Scientist: The target is a bacterial phosphoesterase: MILAVMGDSHDHRRPLVAAVKRAMDEGAQALFHLGDLVSPFMLDILKDFPSRIYLVIGNNDGDPLTVSRMIPQECPQIREYARSITVDIEDLRVAAFHYPTFARSIAACGDFQIVLYGHTHKFSERRIGDTLLLNPGDLMGLHEEMSFCLIDTETMEVRRLFVS

The starting design is a 78-residue minibinder: MFSKEQQEKIYKIFKDQLKKLLDLYLKVKDKNPEKAKEYLQEFFEYYDEAYYFMYKKGFDNAKKFFEFFESLKKKINQ

This is the structural model for those sequences.
Amino acid sequence: MILAVMGDSHDHRRPLVAAVKRAMDEGAQALFHLGDLVSPFMLDILKDFPSRIYLVIGNNDGDPLTVSRMIPQECPQIREYARSITVDIEDLRVAAFHYPTFARSIAACGDFQIVLYGHTHKFSERRIGDTLLLNPGDLMGLHEEMSFCLIDTETMEVRRLFVS
Amino acid sequence: MFSKEQQEKIYKIFKDQLKKLLDLYLKVKDKNPEKAKEYLQEFFEYYDEAYYFMYKKGFDNAKKFFEFFESLKKKINQ
């Protein structure tokens, strides 16, 4: 299974559109957005992804009530919208958060195969024990070229893809 | 679901990290105000994330973690 992992899009419509389209073209069957989507209007872009979506609440997501009300009507494929997401994908336990220090703590627990985070606007791929700890970069280009990631759950390989 | 053993292991990891963040703040609070502010913000954010996780997952020691956090907060202004 291919997981798409992206975040920190901060109302940047064109990069988010490009990332979602590329994830679909690559056959992603789940999409994680790791927070700082920001405006509820950005759901309009996420709804083009036809499979399950997991949406983390980040520090700049200032209107979570509006997003929560919109999800059942506009983007019901968002299976979870929360500050802290844990989900089983096949036989893998996946956790998703916005903040790096908390994500590192969870990765160190050894209870998950994949731990995802955002916030830093910097790509990072690490292993803590047998746990993959991944930040896909951002979709605004704050510090680095804009990127997102694909994870192949059968091989546990990460592909970093750049958008413009 | 987390077993009682897993809950205690996770609780200790959260306590230790929370202590580290406070200690970093205390080391710089009179020397580098901007860095001190960053560590203190991270201290509160980490607590909030950890408590939320423990609460949502039904940890028996979430209340004990809150009490520990409250005890650490008293050192911020000392």
């Amino acid at each position: 299974m291919i997981l798409a992992v992206m975040g920190d899009s901060h109302d940047h419509r064109r990069p988010l559109v490009a990332a979602v389209k590329r994830a679909m073209d690559e056959g992603a069957q789940a999409l994680f957005h790791l927070g700082d989507l920001v405006s509820p209007f950005m759901l309009d872009i996420l709804k083009d992804f036809p499979s399950r979506i997991y949406l983390v609440i980040g520090n700049n997501d200032g209107d979570p009530l509006t997003v929560s009300r919109m999800i059942p009507q506009e983007c019901p494929q968002i299976r979870e919208y929360a500050r802290s997401i844990t989900v089983d994908i096949e036989d893998l336990r996946v956790a998703a958060f916005h903040y790096p220090t908390f994500a590192r703590s969870i990765a160190a627990c050894g209870d998950f195969q994949i731990v995802l985070y955002g916030h830093t606007h910097k790509f990072s791929e690490r292993r803590i024990g047998d746990t993959l700890l991944l930040n896909p970069g951002d979709l605004m280009g704050l510090h680095e070229e804009m990127s997102f990631c694909l994870i192949d759950t059968e091989t546990m390989e990460v592909r970093r893809l750049f958008v413009s | 679901m987390f077993s009682k053993e897993q809950q205690e292991k996770i609780y200790k990891i959260f306590k230790d990290q929370l202590k580290k963040l406070l200690d970093l703040y205390l080391k710089v609070k009179d020397k580098n105000p901007e860095k001190a502010k960053e560590y203190l913000q991270e201290f509160f954010e980490y607590y909030d994330e950890a408590y939320y996780f423990m609460y949502k997952k039904g940890f028996d020691n979430a209340k004990k973690f809150f009490e520990f956090f409250e005890s650490l907060k008293k050192k911020i202004n000392q």

How does it sit on the target?

Colleague: The structures and every effect on binding are computed predictions, with nothing measured. Two binder helices lie across target T101, F102, S105, I106 and C109. Helix 1 contributes I10, I13, F14 and Q17, and helix 2 contributes Y46, A50 and F53. Around them, binder F2 and Q6 meet target D111, D48 and E49 form salt bridges with target R83, and K57 hydrogen-bonds to target T86.

Scientist: Is D48E something I'd regret ordering, binding-wise?

Colleague: No, predicted binding improves, and this variant becomes the reference, the design that further substitutions build on. Glutamate keeps the charge on a longer side chain, yet it loses the salt bridge to target R83 and finds no lasting partner. The contacts don't explain the gain.

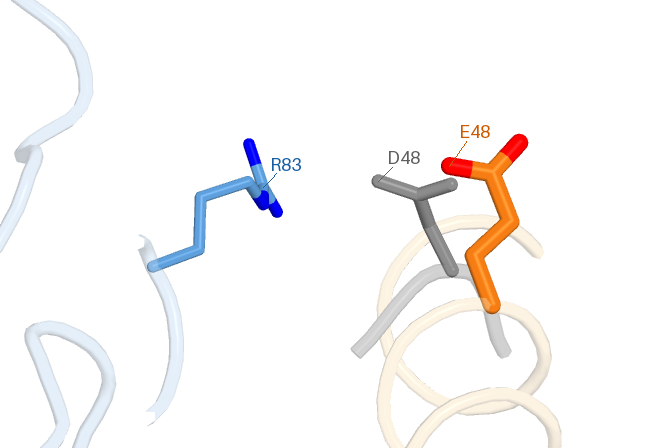
D48E beside target R83, with the old side chain gray, the new one orange and target residues blue. In every panel, a dashed line is a polar contact in that particular model; the text follows the consensus of the predictions, so the two can differ.

Scientist: Does F14Y improve binding, or is it a liability?

Colleague: It's a severe liability in the prediction. F14, on helix 1, rests against target F102, S105 and I106, whereas the tyrosine variant cannot be placed reliably. This largely nonpolar patch may have no room or partner for a hydroxyl.

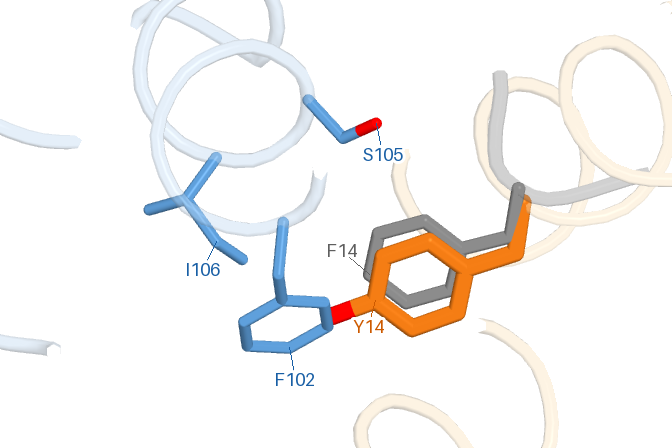
F14Y with target F102, S105 and I106.

Scientist: True or false: A50L, F53Y and K57I together strengthen binding.

Colleague: False; modelled binding gets weaker. On helix 2, L50 still touches target F102, and Y53 adds target F97 to F102 and I106. Isoleucine cannot make K57's hydrogen bond to target T86, and contacts with target F112 and the C109 backbone also go, although E48 pairs with R83. No single substitution can be blamed.

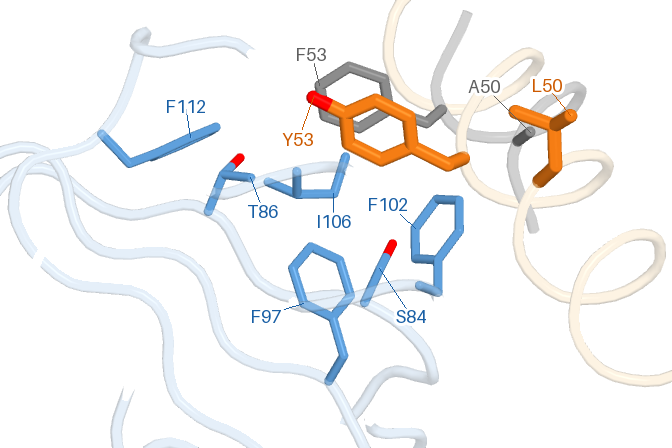
F53Y and A50L with target F97, F102 and I106.

Scientist: Sort I13R into one of three bins: stronger binder, weaker binder, or no change.

Colleague: Weaker binder, as predicted. I13, on helix 1, covers target S105 and C109. Arginine keeps S105 and hydrogen-bonds to the backbone of target A108, but leaves C109. The new bond apparently doesn't repay the lost nonpolar packing.

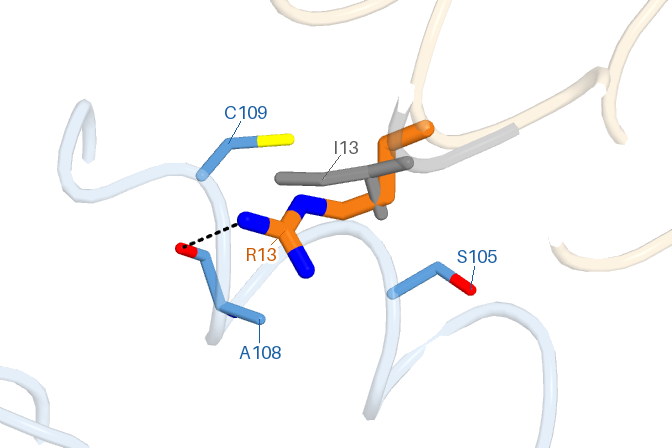
I13R with target S105, A108 and C109.

Scientist: True or false: compared with the reference, F14W changes binding very little.

Colleague: False; predicted binding deteriorates sharply. Tryptophan keeps target F102 but loses S105 and I106, suggesting that the larger ring cannot settle where phenylalanine does.

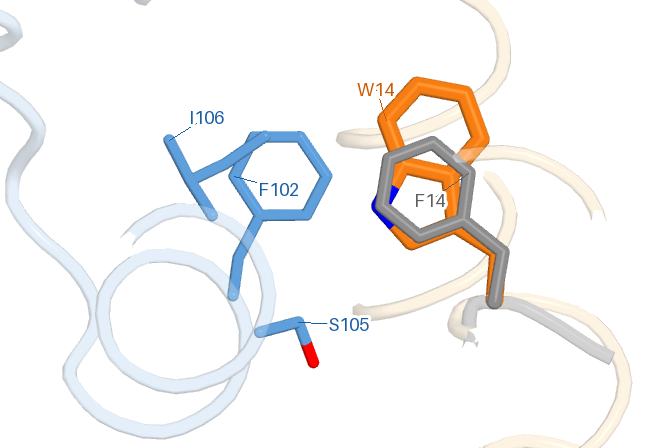
F14W with target F102, S105 and I106.

Scientist: Tell me plainly whether Q17L helps or harms binding.

Colleague: It harms predicted binding. Q17, on helix 1, lies against target T101, while leucine only grazes T101 and S105. Its shorter, branched shape may fit this spot less well.

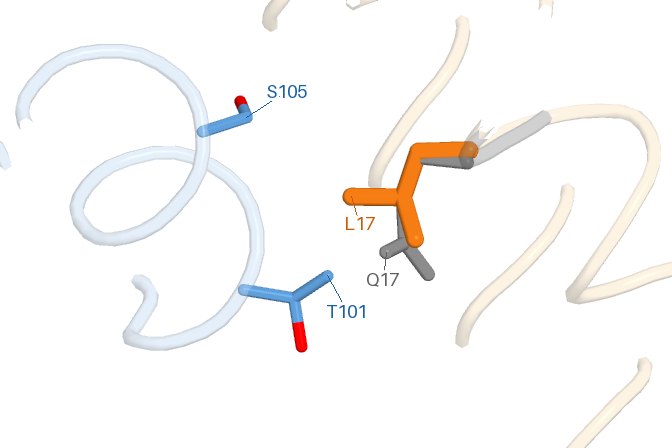
Q17L with target T101 and S105.

Scientist: Would I regret ordering Q6Y?

Colleague: Probably; binding is expected to get worse. Near the start of helix 1, tyrosine keeps the hydrogen bond to target D111 and adds packing there, while binder E45 reaches target Y99. But binder F2 loses target F112, so the new ring may unsettle its neighbour.

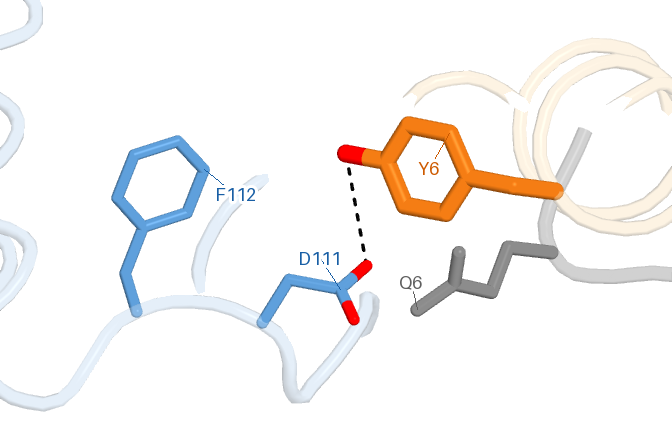
Q6Y with target D111 and F112.

Scientist: Is the combination of E49D, F53L and K56G an improvement or a liability?

Colleague: A predicted liability. D49 retains the salt bridge to target R83 and the contact with F102, but L53 keeps F102 without reaching I106. Glycine removes K56's light touch on target E80 and S84 and could loosen helix 2. Some peripheral contacts appear while binder F14 loses target S105, and the individual effects can't be separated.

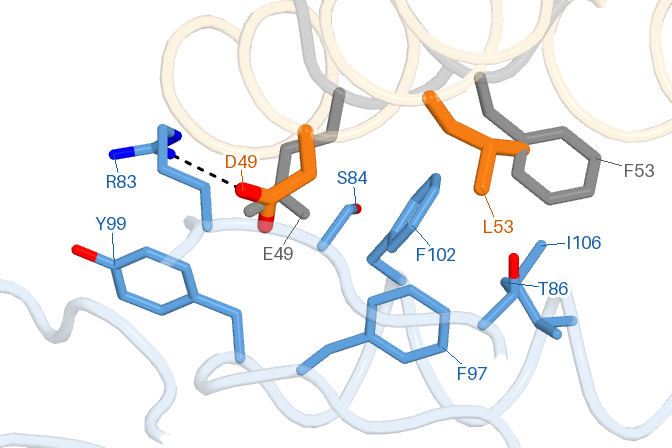
F53L and E49D with target R83, F102 and I106.

Scientist: True or false: F14K strengthens binding to the target.

Colleague: False; computed binding is far weaker. Phenylalanine's fit against target F102, S105 and I106 gives way to a complex with no dependable arrangement. Losing the ring and bringing a charge into that greasy patch are both likely to be costly.

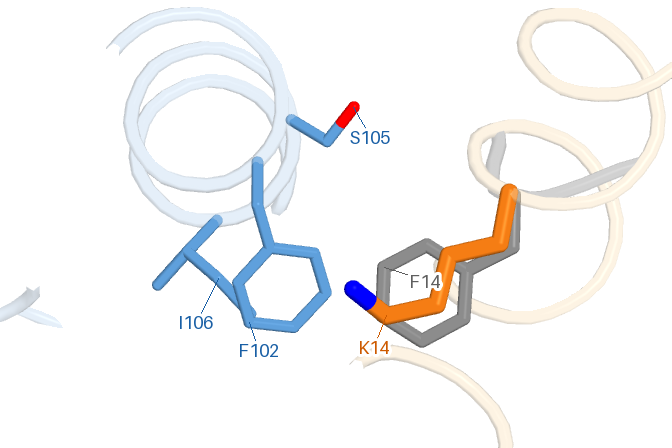
F14K laid onto the earlier design's pose, with target F102, S105 and I106.

Scientist: Which bin takes K9R, I10T and Y25F together: stronger, weaker or unchanged?

Colleague: Stronger, by prediction, and all three helix 1 substitutions enter the reference. R9 keeps the hydrogen bond to the target C109 backbone and adds a salt bridge to D111, which binder Q6 now also leans against. T10 touches C109 as isoleucine does, and position 25 has no lasting target contact either way. Arginine's broad charged group can serve several partners, a plausible reason for the gain, though no variant isolates it.

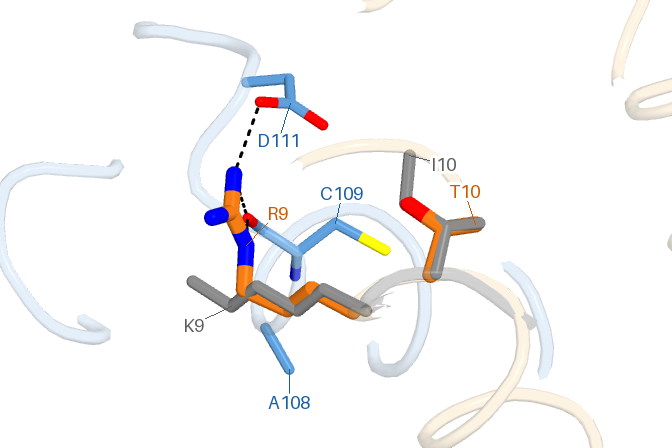
K9R and I10T with target A108, C109 and D111.

Scientist: True or false: F2L, E49K and F53L together leave binding much like the reference's.

Colleague: False; modelled binding falls a long way. In the binder's opening loop, L2 keeps target D111 but loses F112. L53 merely brushes target I106, where F53 meets F102, I106 and F112. K49 keeps F102, loses target Y99 and puts a positive charge near R83. Binder Q6 and R9 also let go of D111. Lost aromatic packing may matter, but the causes are entangled.

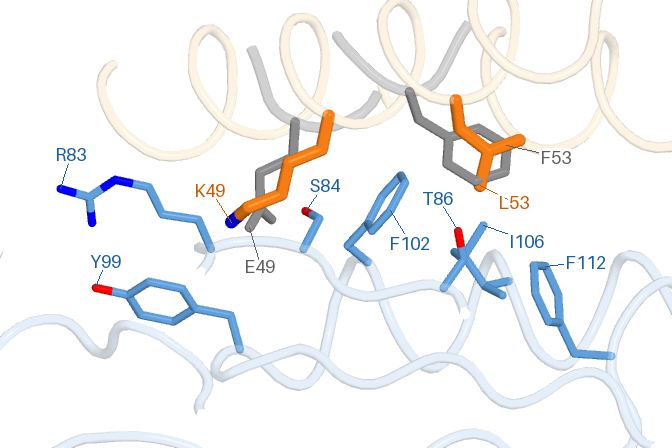
F53L and E49K with target R83, Y99, F102, I106 and F112.

Scientist: Plainly, do F2Y, Q17W and K57R together help or harm?

Colleague: They harm predicted binding badly. Y2 holds target D111 but not F112, W17 still meets target T101, and R57 keeps the hydrogen bond to target T86 without the packing. Binder A50 also parts from target F102. Each side chain is larger, yet none finds a new partner, and which costs most is unclear.

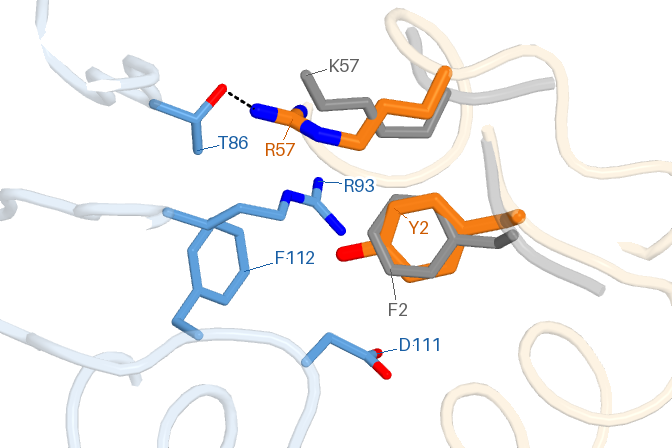
F2Y and K57R with target T86, R93, D111 and F112.

Scientist: Is Y46L an order I'd regret?

Colleague: Probably; predicted binding gets much worse. Y46, on helix 2, spans target T101, F102 and S105 and hydrogen-bonds to S105. Leucine loses S105 entirely, and binder Q17 slips off T101. New contacts with target Y99 and R83 don't compensate, which suggests that tyrosine's reach, its hydroxyl or both are important.

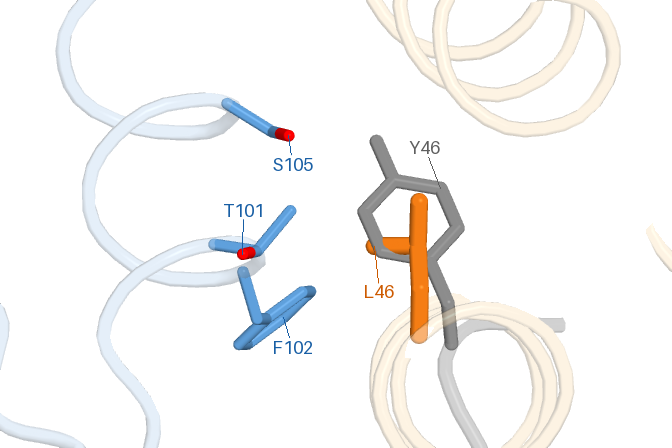
Y46L with target T101, F102 and S105.

Scientist: Do T10I, Q17M and A50Y improve binding, or are they a liability?

Colleague: Together they're a liability in the prediction. The positions keep their respective target partners, C109, T101 and F102. Elsewhere, binder F14, L21 and E45 gain contacts, but F2 loses target F112 and Q6 loses target D111. The looser hold on that target loop may outweigh the gains.

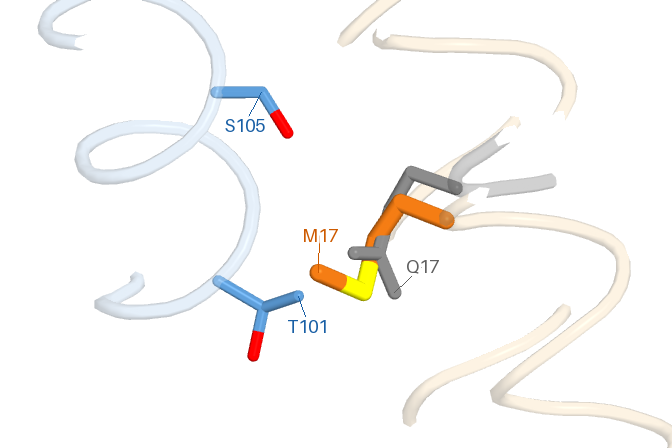
Q17M with target T101 and S105.

Scientist: True or false: E49M strengthens binding.

Colleague: True, predicted binding improves, and this variant becomes the reference. In the previous one, E49 lies against target Y99 and F102 with no salt bridge. Methionine instead meets target R83, F97 and F102, while binder E48 forms a salt bridge with R83. A flexible nonpolar chain probably suits these aromatic rings better, leaving the charge pairing to its neighbour.

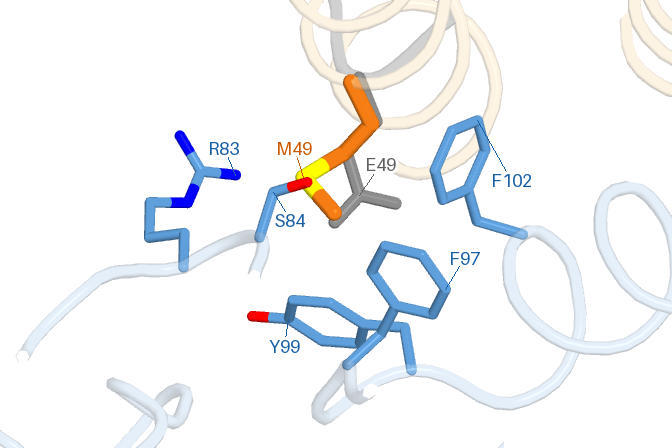
E49M with target R83, F97, Y99 and F102.

Scientist: True or false: F53Y alone changes binding very little.

Colleague: True; predicted binding is about the same, so the reference keeps F53. Either ring contacts target F102, I106 and F112, although binder F2 loses F112 in the variant. The hydroxyl seems to be tolerated here, unlike at position 14.

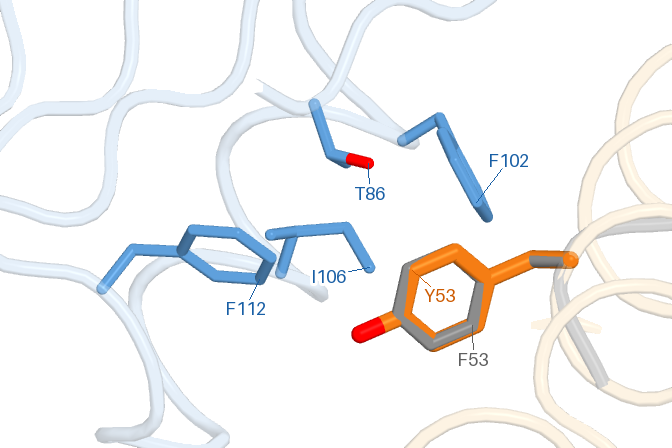
F53Y with target T86, F102, I106 and F112.

Scientist: Sort A50Y on its own: stronger binder, weaker binder, or no change.

Colleague: Weaker binder, as modelled. Alanine only skims target F102, and tyrosine presses against it, with further contacts appearing at target C109 and Y99. But binder K57 comes away from target T86, so the bulk may shift helix 2.

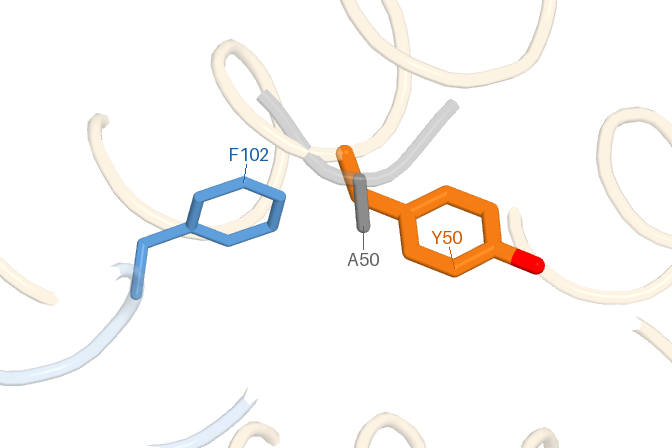
A50Y with target F102.

Scientist: Tell me plainly whether T10W helps or harms.

Colleague: It harms predicted binding greatly. Threonine touches just target C109, while tryptophan also reaches I106, D111 and F112 and hydrogen-bonds to D111. Meanwhile binder F2 loses F112, and K57 loses its packing against target T86. The ring may be wedging into the interface, gaining contacts at the expense of the overall fit.

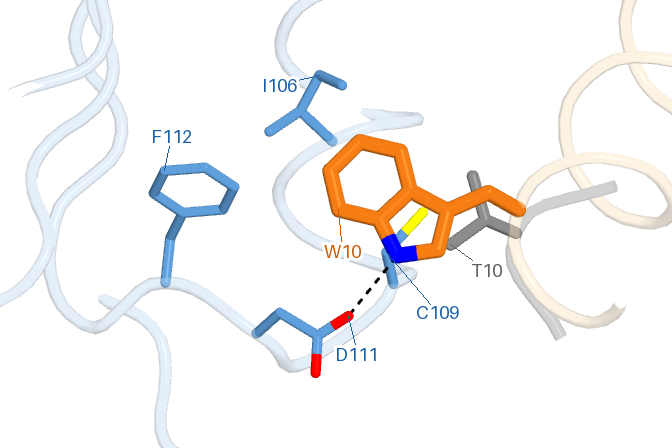
T10W with target I106, C109, D111 and F112.

Scientist: Which design comes out best overall?

Colleague: The one carrying K9R, I10T, Y25F, D48E and E49M. It is predicted to bind far better than the start, with a confidently modelled interface. Its sequence is: MFSKEQQERTYKIFKDQLKKLLDLFLKVKDKNPEKAKEYLQEFFEYYEMAYYFMYKKGFDNAKKFFEFFESLKKKINQ

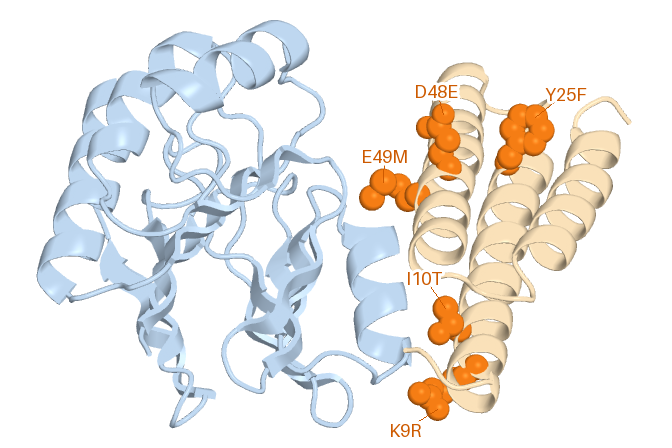
The final complex, with the target pale blue, the binder pale orange and side chains that differ from the start as orange spheres.

Scientist: So what does this target want from a binder?

Colleague: The predictions favor closely fitted aromatic rings over target F102, S105 and I106. That means phenylalanine at binder position 14, where tyrosine, tryptophan and lysine are all very costly, and tyrosine at 46, bonded to S105. Position 53 takes phenylalanine or tyrosine. Leucine there loses contacts, though it appears only alongside other substitutions.

Around that core, they favor isoleucine over arginine at 13, glutamine over leucine at 17, and methionine at 49 against target F97 and F102. At the edges, the best design pairs R9 and Q6 with target D111, E48 with target R83 and K57 with target T86, while F2 covers target F112.

They disfavor tryptophan at 10 and tyrosine at 6 or 50. Each adds contact of its own while another binder residue loses its hold, so a substitution is best judged by what happens across the whole interface.